# Mutating a minibinder against adenylate cyclase CyaB

Target, adenylate cyclase CyaB from Methanobrevibacter: MIEVEVKMKVNNFNSSKKELKKLNPQQEPTEYQEDIYFERDDIGFAKNDKALRIRKTTKKDESAVFVTYKGPKLDKLSKTREEIELGVEDSDKLKTIFERLGFYENGKVSKEREIYKVEKYVVSFDNIENLGTFIEIETTLEDNSDFKPEVDNILNLFKKLGVEGSPITTSYLELLEEKNKIQ

Starting binder, 66 residues: SEEERREAARRAAEALELLEAIMNPKYPRRGRRRGSTEELERLLRAILKDAVMDEDEFEEFLRRRQ

Structure prediction before any mutation:
């Protein structure tokens, strides 16, 4: 599957949520997400623009654990990537498995994500611990699909929400790393 | 070295067995449902693509499991 995604920095969610409600969205439960990223120096995941993470999610009284692989970006304007995601029962065992494969933990991102669906698009309002507030809009396509029309559709959706600015192609982990180096 | 590649392939096969034991079929995110073994093999191949590993030996380990 290919994930087509655009991220934008915002100061707050007030006006964009008001505009989104006019589009009759389906609201999903809010998630708290703890993402732990892994690296293996001989493979060079970050150097080759790849990501491997364990995501622990909590929503209401439910929790879930996922393993996610994201391939290198296929587009310069968007964060369009191949994605493989699997549910697992135990994050500690999953971490042990990756360590046996020679991976080590190299970063963590914690966020609160409010999730809305508008047709095939998922609109996420992200409050990232120690980083700030962002909006992501995404959809998923079959492998080898022409994703450029969907990038345009997502940009138009941002305009309908009154969100202006340049898309960010930098990951939350990279943004946090840049902030920590300054500190 | 060839010995390092073979050992890496054996570790990858062991990791596959452990990962299958903790799979949770109730939580394919966003309703994506596929054969769990096939997606697991896709995941391992994706994360180990450029690893120092003999691909033919890894494929052979996968076949022996089935």
């Amino acid at each position: 599957m290919i994930e087509v995604e655009v991220k934008m920095k915002v100061n707050n969610f007030n006006s964009s949520k008001k505009e989104l409600k006019k589009l009759n969205p389906q609201q999903e439960p809010t998630e708290y997400q703890e993402d732990i990223y892994f690296e293996r120096d001989d493979i060079g995941f970050a150097k080759n623009d790849k990501a491997l993470r364990i995501r622990k999610t909590t929503k209401k009284d439910e929790s879930a654990v996922f393993v996610t692989y994201k391939g290198p970006k296929l587009d310069k304007l968007s964060k369009t990537r191949e994605e493989i995601e699997l549910g697992v029962e135990d994050s500690d065992k999953l971490k042990t498995i990756f360590e046996r494969l020679g991976f080590y933990e190299n970063g963590k991102v914690s966020k609160e994500r409010e999730i809305y669906k508008v047709e095939k698009y998922v609109v996420s309002f992200d409050n990232i611990e120690n980083l700030g507030t962002f909006i992501e809009i995404e959809t998923t396509l079959e492998d080898n699909s022409d994703f450029k029309p969907e990038v345009d559709n997502i940009l138009n959706l941002f305009k309908k929400l009154g969100v202006e600015g340049s898309p960010i192609t930098t990951s939350y982990l990279e943004l946090l790393e840049e902030k920590n180096k300054i500190q | 070295s060839e010995e390092e590649r073979r050992e890496a392939a054996r570790r990858a096969a062991e990791a596959l067995e452990l990962l299958e034991a903790i799979m949770n079929p109730k939580y394919p995110r966003r309703g994506r449902r596929r054969g769990s073994t096939e997606e697991l093999e896709r995941l391992l191949r994706a994360i180990l693509k450029d690893a120092v590993m003999d691909e033919d030996e890894f494929e052979e380990f996968l076949r022996r499991r089935q």

The binder's first helix lies against the target's Leu94, Ile97 and Leu101. The following loop makes backbone hydrogen bonds with target Gly87 and Glu89, and the second helix covers a largely nonpolar patch that includes target Leu52, Val67, Tyr69, Ile84 and Leu86. All structures and binding effects here are model predictions, not experimental findings.

## Round 1: L43F, A51G

Binder Leu43 rests on target Val67, Ile84 and Leu86, and binder Ala51 on target Ile43. For binding, the pair is predicted to be inconsequential, and the starting design stays.

The new ring also reaches target Leu52 and Tyr69, but the glycine only grazes target Arg40, and some packing on target Leu86 and Val88 disappears. Gains and losses may cancel.

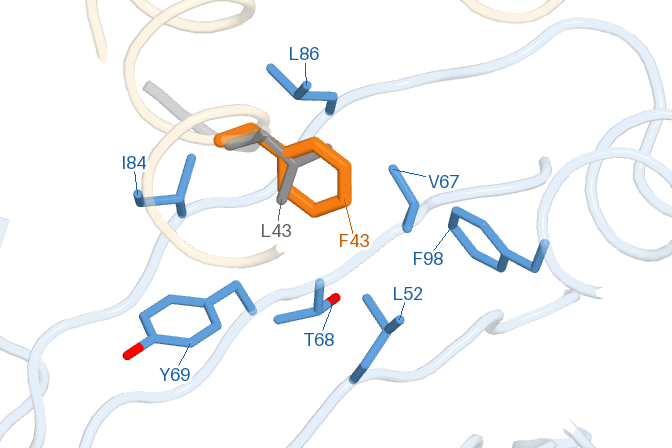
L43F among target Leu52, Val67, Tyr69, Ile84 and Leu86, with the old side chain gray, the new one orange and target residues blue. The close-ups each come from a single predicted structure, whose polar contacts are dashed; the discussion ignores those that don't recur across predictions.

## Round 2: L40F, L48Y

Binder Leu40 contacts target Leu86, while binder Leu48 brushes target Arg40, Ile43 and Phe103. Against the starting design, the variant is computed to bind worse and is dropped.

It has no reliable docked position. One or both aromatic rings may be too bulky.

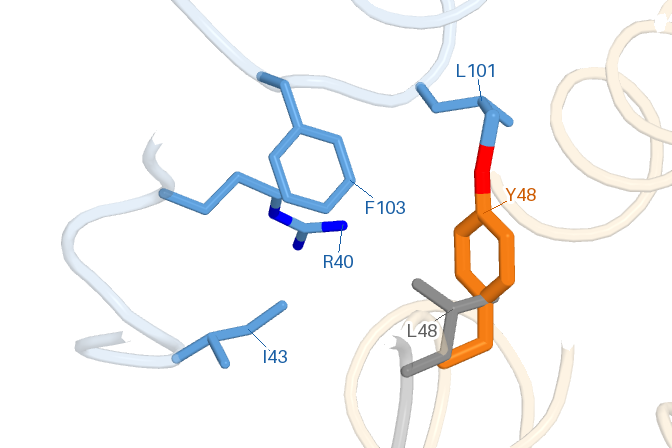
L48Y near target Arg40, Ile43, Leu101 and Phe103.

## Round 3: L18V, M23D, L43E, I47E

All four binder residues make nonpolar contacts with the target: Leu18 with Ile97, Met23 with Leu86, Leu43 with Val67, Ile84 and Leu86, and Ile47 with Phe45, Leu52, Tyr69 and Phe103. In this model, the mutations appear to leave the binder far worse at binding, and none is kept.

The complex cannot be placed with confidence. Burying three carboxylates against hydrocarbon would be costly and is the likely cause.

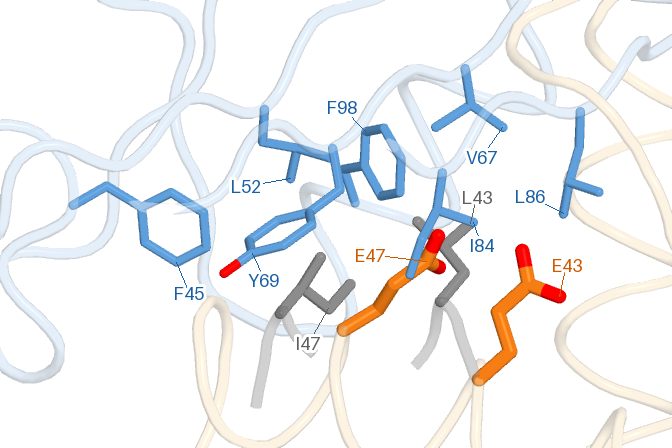
I47E and L43E, laid onto the earlier design's pose, by target Phe45, Leu52, Val67 and Tyr69.

## Round 4: R42Y, L43F

Binder Arg42 forms a salt bridge with target Glu82 and leans on target Ile84, while binder Leu43 sits on the nonpolar patch. The pair is predicted to benefit binding, and this becomes the best design so far.

Tyr42 hydrogen-bonds to target Glu82 and still covers Ile84, and Phe43 again extends to target Leu52 and Tyr69. The two rings probably cover the patch more fully. L43F brought no gain alongside A51G, so it cannot take the credit alone.

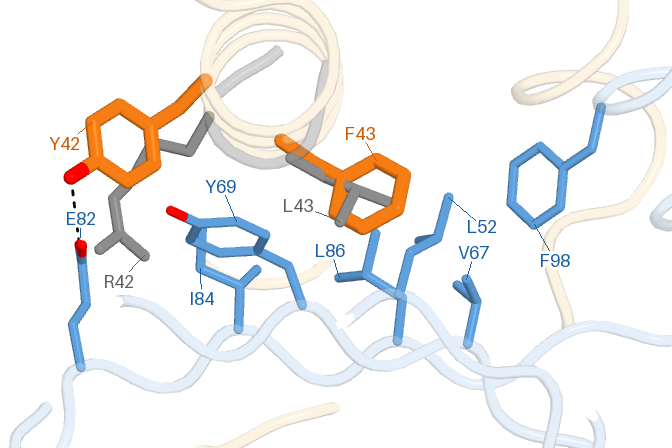
L43F and R42Y against target Leu52, Tyr69, Glu82, Ile84 and Leu86.

## Round 5: R29N, L44Q

Binder Arg29 now lies against target Leu86, and binder Leu44 grazes target Leu101. Compared with the best design so far, predicted binding is far worse, and the pair is discarded.

No dependable pose emerges. The small contacts at stake do not explain so large a drop.

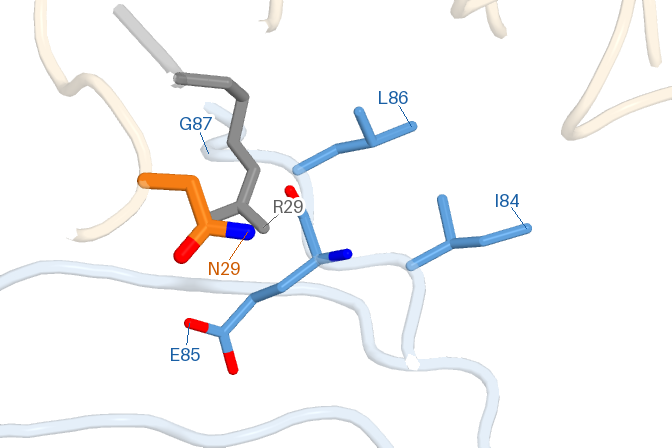
R29N, laid onto the earlier design's pose, near target Ile84, Glu85, Leu86 and Gly87.

## Round 6: A15K, D50N

Binder Ala15 sits against target Leu101, and binder Asp50 brushes target Asp42 and Ile43. The modelled binder appears far worse at binding, so neither mutation is retained.

Its placement is uncertain. A long, charged lysine may not fit where a methyl group met leucine, although D50N could also contribute.

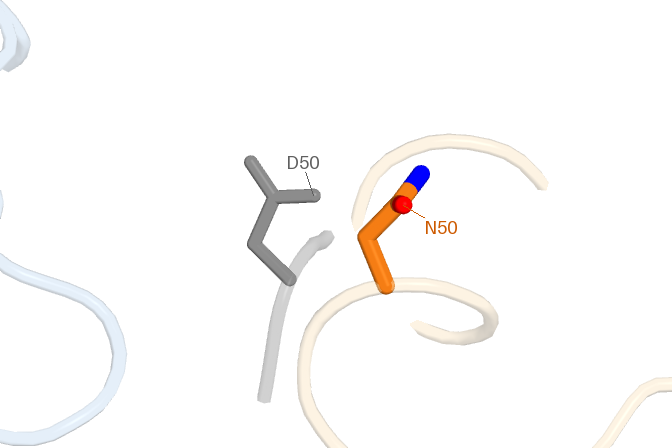
D50N, laid onto the earlier design's pose, with no target residue close enough to draw.

## Round 7: P25V, D50A

Both binder residues lie in loops with little target contact, Pro25 near target Glu89 and Asp50 near target Asp42 and Ile43. The pair is predicted to be very harmful to binding and is set aside.

There is no trustworthy pose, and the contacts offer no explanation. The original residues may help shape their loops.

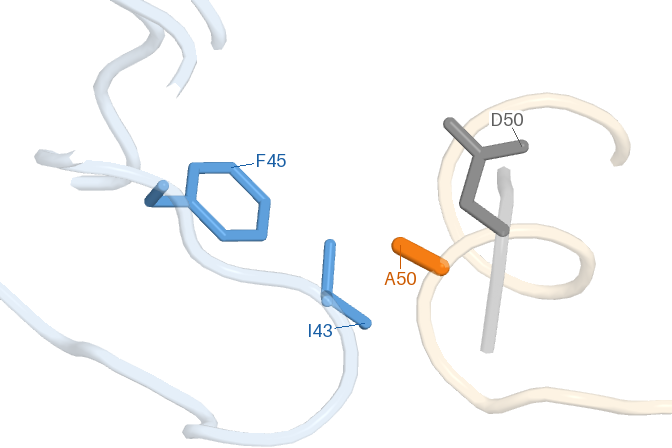
D50A, laid onto the earlier design's pose, near target Ile43 and Phe45.

## Round 8: M23W, Y27F, L44V, L48E

Binder Met23 contacts target Leu86 and Val88, binder Tyr27 target Ala64, and binder Leu48 target Phe103. Binder Leu44 grazes target Leu101. Computed binding falls far below that of the best design so far, which stands.

The model finds no convincing arrangement. A bulky tryptophan and a charge beside target Phe103 are plausible causes, but the four effects cannot be separated.

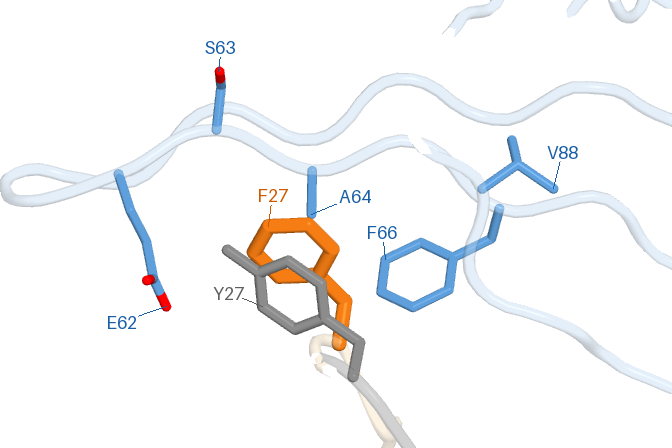
Y27F near target Glu62, Ser63, Ala64, Phe66 and Val88.

## Round 9: A15L, A46S

Binder Ala15 meets target Leu101, and binder Ala46 meets target Tyr69. In this model, the pair appears to weaken binding greatly and is not adopted.

The pose is unresolved. Leucine, like lysine earlier, may crowd position 15, while serine adds a hydroxyl to a nonpolar contact and favors helix less than alanine does.

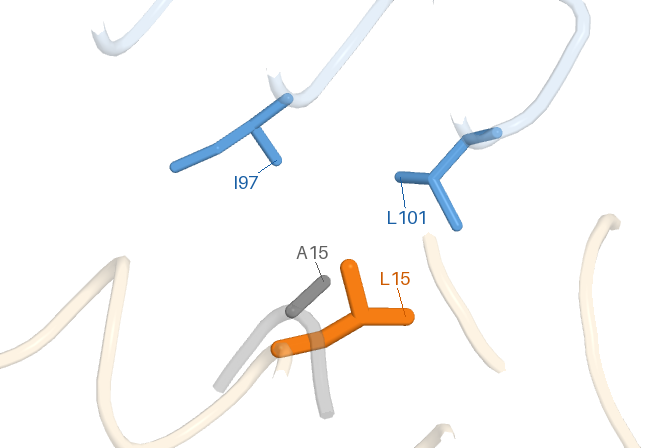
A15L beside target Ile97 and Leu101.

## Round 10: M23K, A46S

Binder Met23 lies on target Leu86 and Val88, and binder Ala46 on target Tyr69. For binding, the predicted effect is strongly harmful, and the variant is dropped.

Docking is again unreliable. A46S recurs, which casts suspicion on it, but lysine's charge may also suit these nonpolar neighbors poorly.

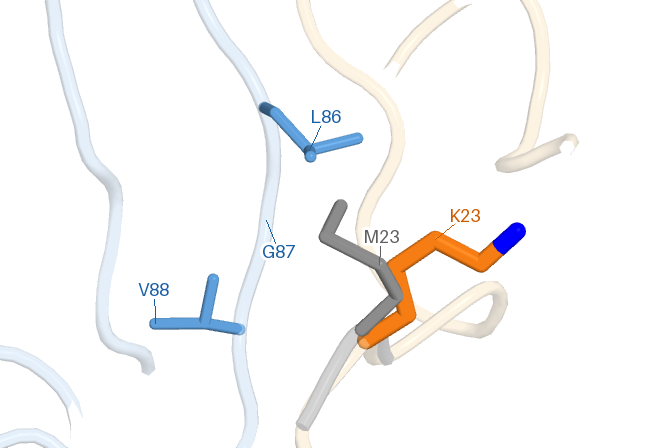
M23K beside target Leu86, Gly87 and Val88.

## Round 11: M23A, Y42E

Binder Met23 covers target Leu86 and Val88, while binder Tyr42 hydrogen-bonds to target Glu82 and touches Ile84. The variant is computed to be about equivalent to the best design so far, which is retained.

Ala23 only skims the target. Glu42 keeps the contact with target Ile84 without the hydrogen bond, and binder Ile47 gains target Phe103. Neither a long side chain at 23 nor that bond seems essential.

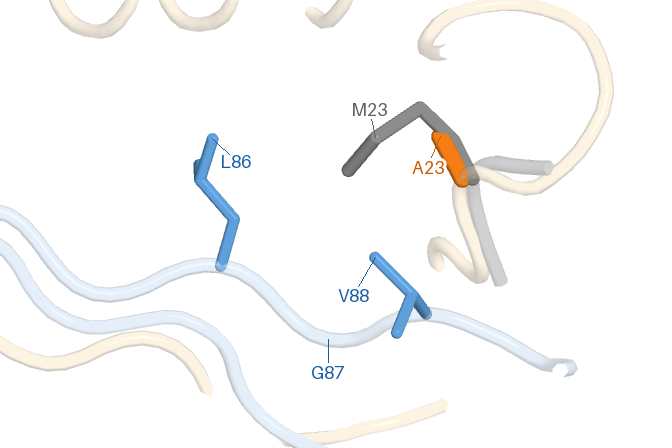
M23A beside target Leu86, Gly87 and Val88.

## Round 12: A51G, F61L

Binder Ala51 contacts target Ile43, while binder Phe61, in the third helix, has no lasting target contact. In this model, the pair appears to improve binding, and it is carried forward.

Gly51 lightly touches target Arg40, Asp42 and Ile43, Leu61 stays off the interface, and binder Ile47 gains target Phe103. These shifts hardly explain the gain, which may involve loop flexibility or the binder's internal packing.

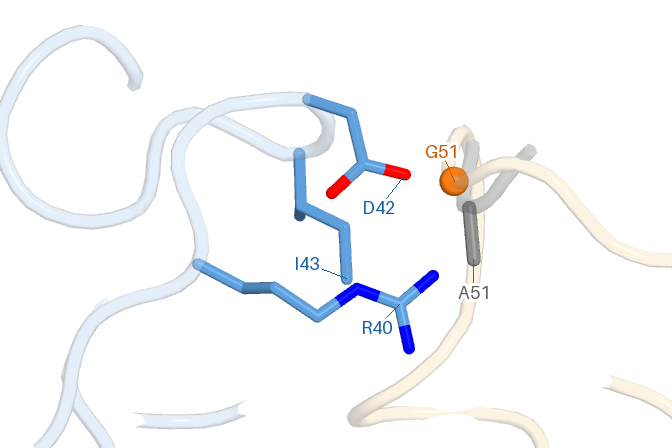
A51G near target Arg40, Asp42 and Ile43.

## Round 13: L19M, P25E, R30Y, L44R

Binder Leu19 contacts target Ile97, and binder Arg30 forms salt bridges with target Glu3 and Glu83. Binder Pro25 and Leu44 brush target Glu89 and Leu101, respectively. The set is predicted to harm binding greatly and is discarded.

No clear pose results. Tyrosine cannot form the salt bridges, and Glu25 may repel target Glu89, though any of the four could be responsible.

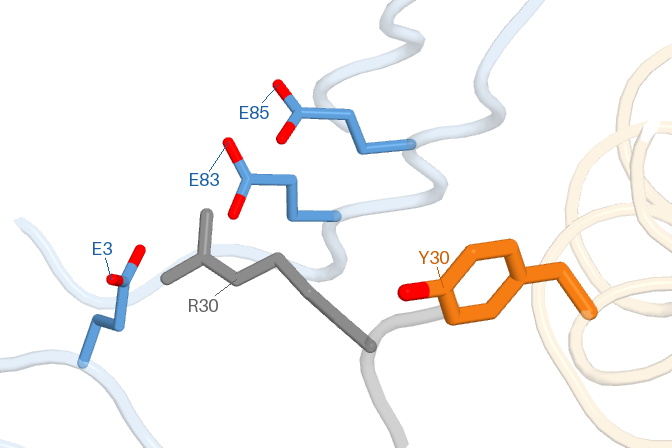
R30Y, laid onto the earlier design's pose, near target Glu3, Glu83 and Glu85.

## Round 14: R11Q, E14H

Binder Arg11 hydrogen-bonds to the backbone of target Arg100, a residue that binder Glu14 only grazes. Against the best design so far, computed binding is worse, and neither mutation is kept.

Gln11 and His14 make only glancing contacts. The shorter glutamine loses the hydrogen bond, which may outweigh a new salt bridge between binder Asp50 and target Lys50.

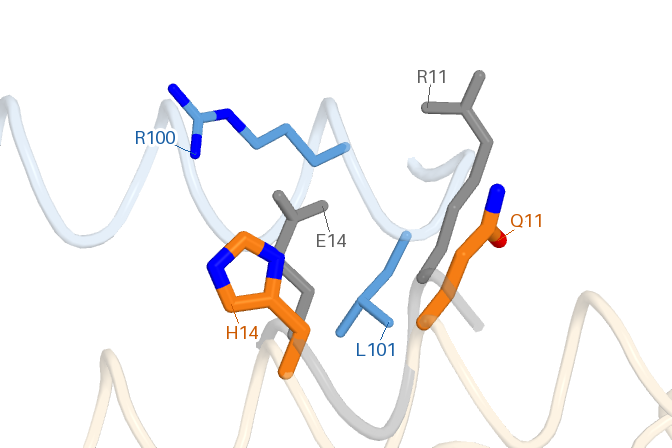
R11Q and E14H near target Arg100 and Leu101.

## Round 15: E20L, M23L, L40V, V52G

Binder Glu20 has no stable target contact, binder Met23 lies on target Leu86 and Val88, and binder Leu40 grazes target Leu86. The backbone of binder Val52 hydrogen-bonds to target Asp42. The modelled binder appears better at binding, and all four mutations are carried forward.

Leu20 stays off the target, Leu23 keeps the contact with target Leu86, and Val40 still grazes it. Gly52 loses its bond, but the backbone of binder Gly51 gains one to target Arg40. Adjacent glycines may let the loop settle differently, although no mutation is tested alone.

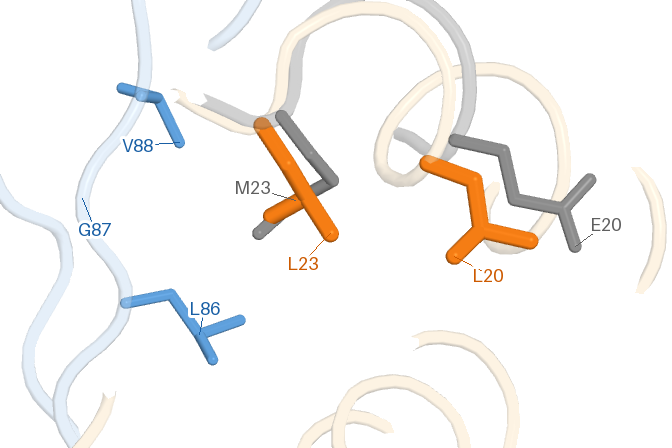
M23L and E20L, with target Leu86, Gly87 and Val88.

## Round 16: R11Y, A46L

Binder Arg11 bonds to the backbone of target Arg100, and binder Ala46 rests on target Tyr69. For binding, the pair is predicted to be very harmful and is not retained.

Tyr11 loses the hydrogen bond, as glutamine did. Leu46 adds target Ile84, binder Leu48 shifts from target Phe103 to Leu101, and binder Glu39 leaves target Leu86. The larger side chain may displace the helix, and new contacts from binder Asp50 evidently do not compensate.

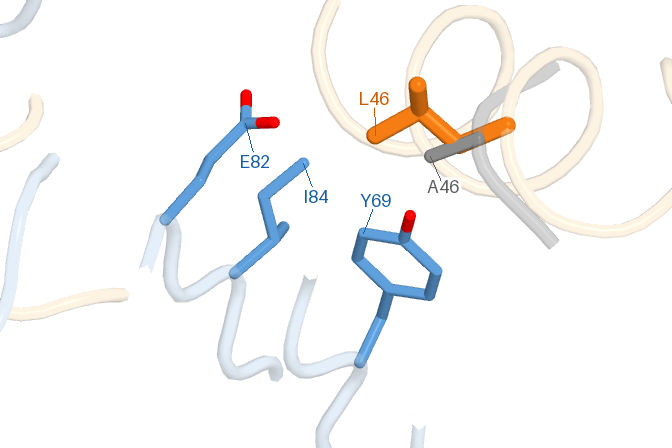
A46L among target Tyr69, Glu82 and Ile84.

## What the predictions favor

The best design overall comes from round 15 and carries E20L, M23L, L40V, R42Y, L43F, A51G, V52G and F61L. It has a confidently modelled interface and is predicted to bind far better than the start.

Final binder: SEEERREAARRAAEALELLLAILNPKYPRRGRRRGSTEEVEYFLRAILKDGGMDEDEFEELLRRRQ

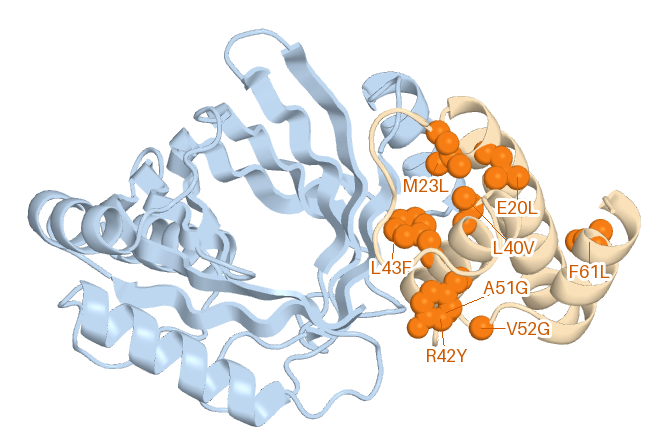
The final complex, with the target pale blue, the binder pale orange and side chains that differ from the start as orange spheres.

The predictions favor a nonpolar center, with binder Phe43 spanning target Leu52, Val67, Tyr69, Ile84, Leu86 and Phe98, and binder Ile47 and Leu48 reaching target Phe103. Binder Leu18 and Ile22 cover the target helix. Alanine appears best suited to binder positions 15 and 46, facing target Leu101 and Tyr69. Binder position 23 accepts leucine, methionine or alanine, and position 42 tolerates several side chains, with tyrosine in the best design.

Around this center, the favored design keeps binder Arg11 on the backbone of target Arg100, binder Arg30 paired with target Glu83, and backbone bonds from binder Ile22, Asn24 and Gly51 to target Glu89, Gly87 and Arg40, respectively.

The predictions disfavor charges on the nonpolar contacts, larger side chains at the two alanines and loss of Arg11. Replacing binder Pro25, Leu44 or Asp50 also accompanies large predicted losses despite their sparse contacts. Because mutations always came in groups, these preferences for single positions remain inferences.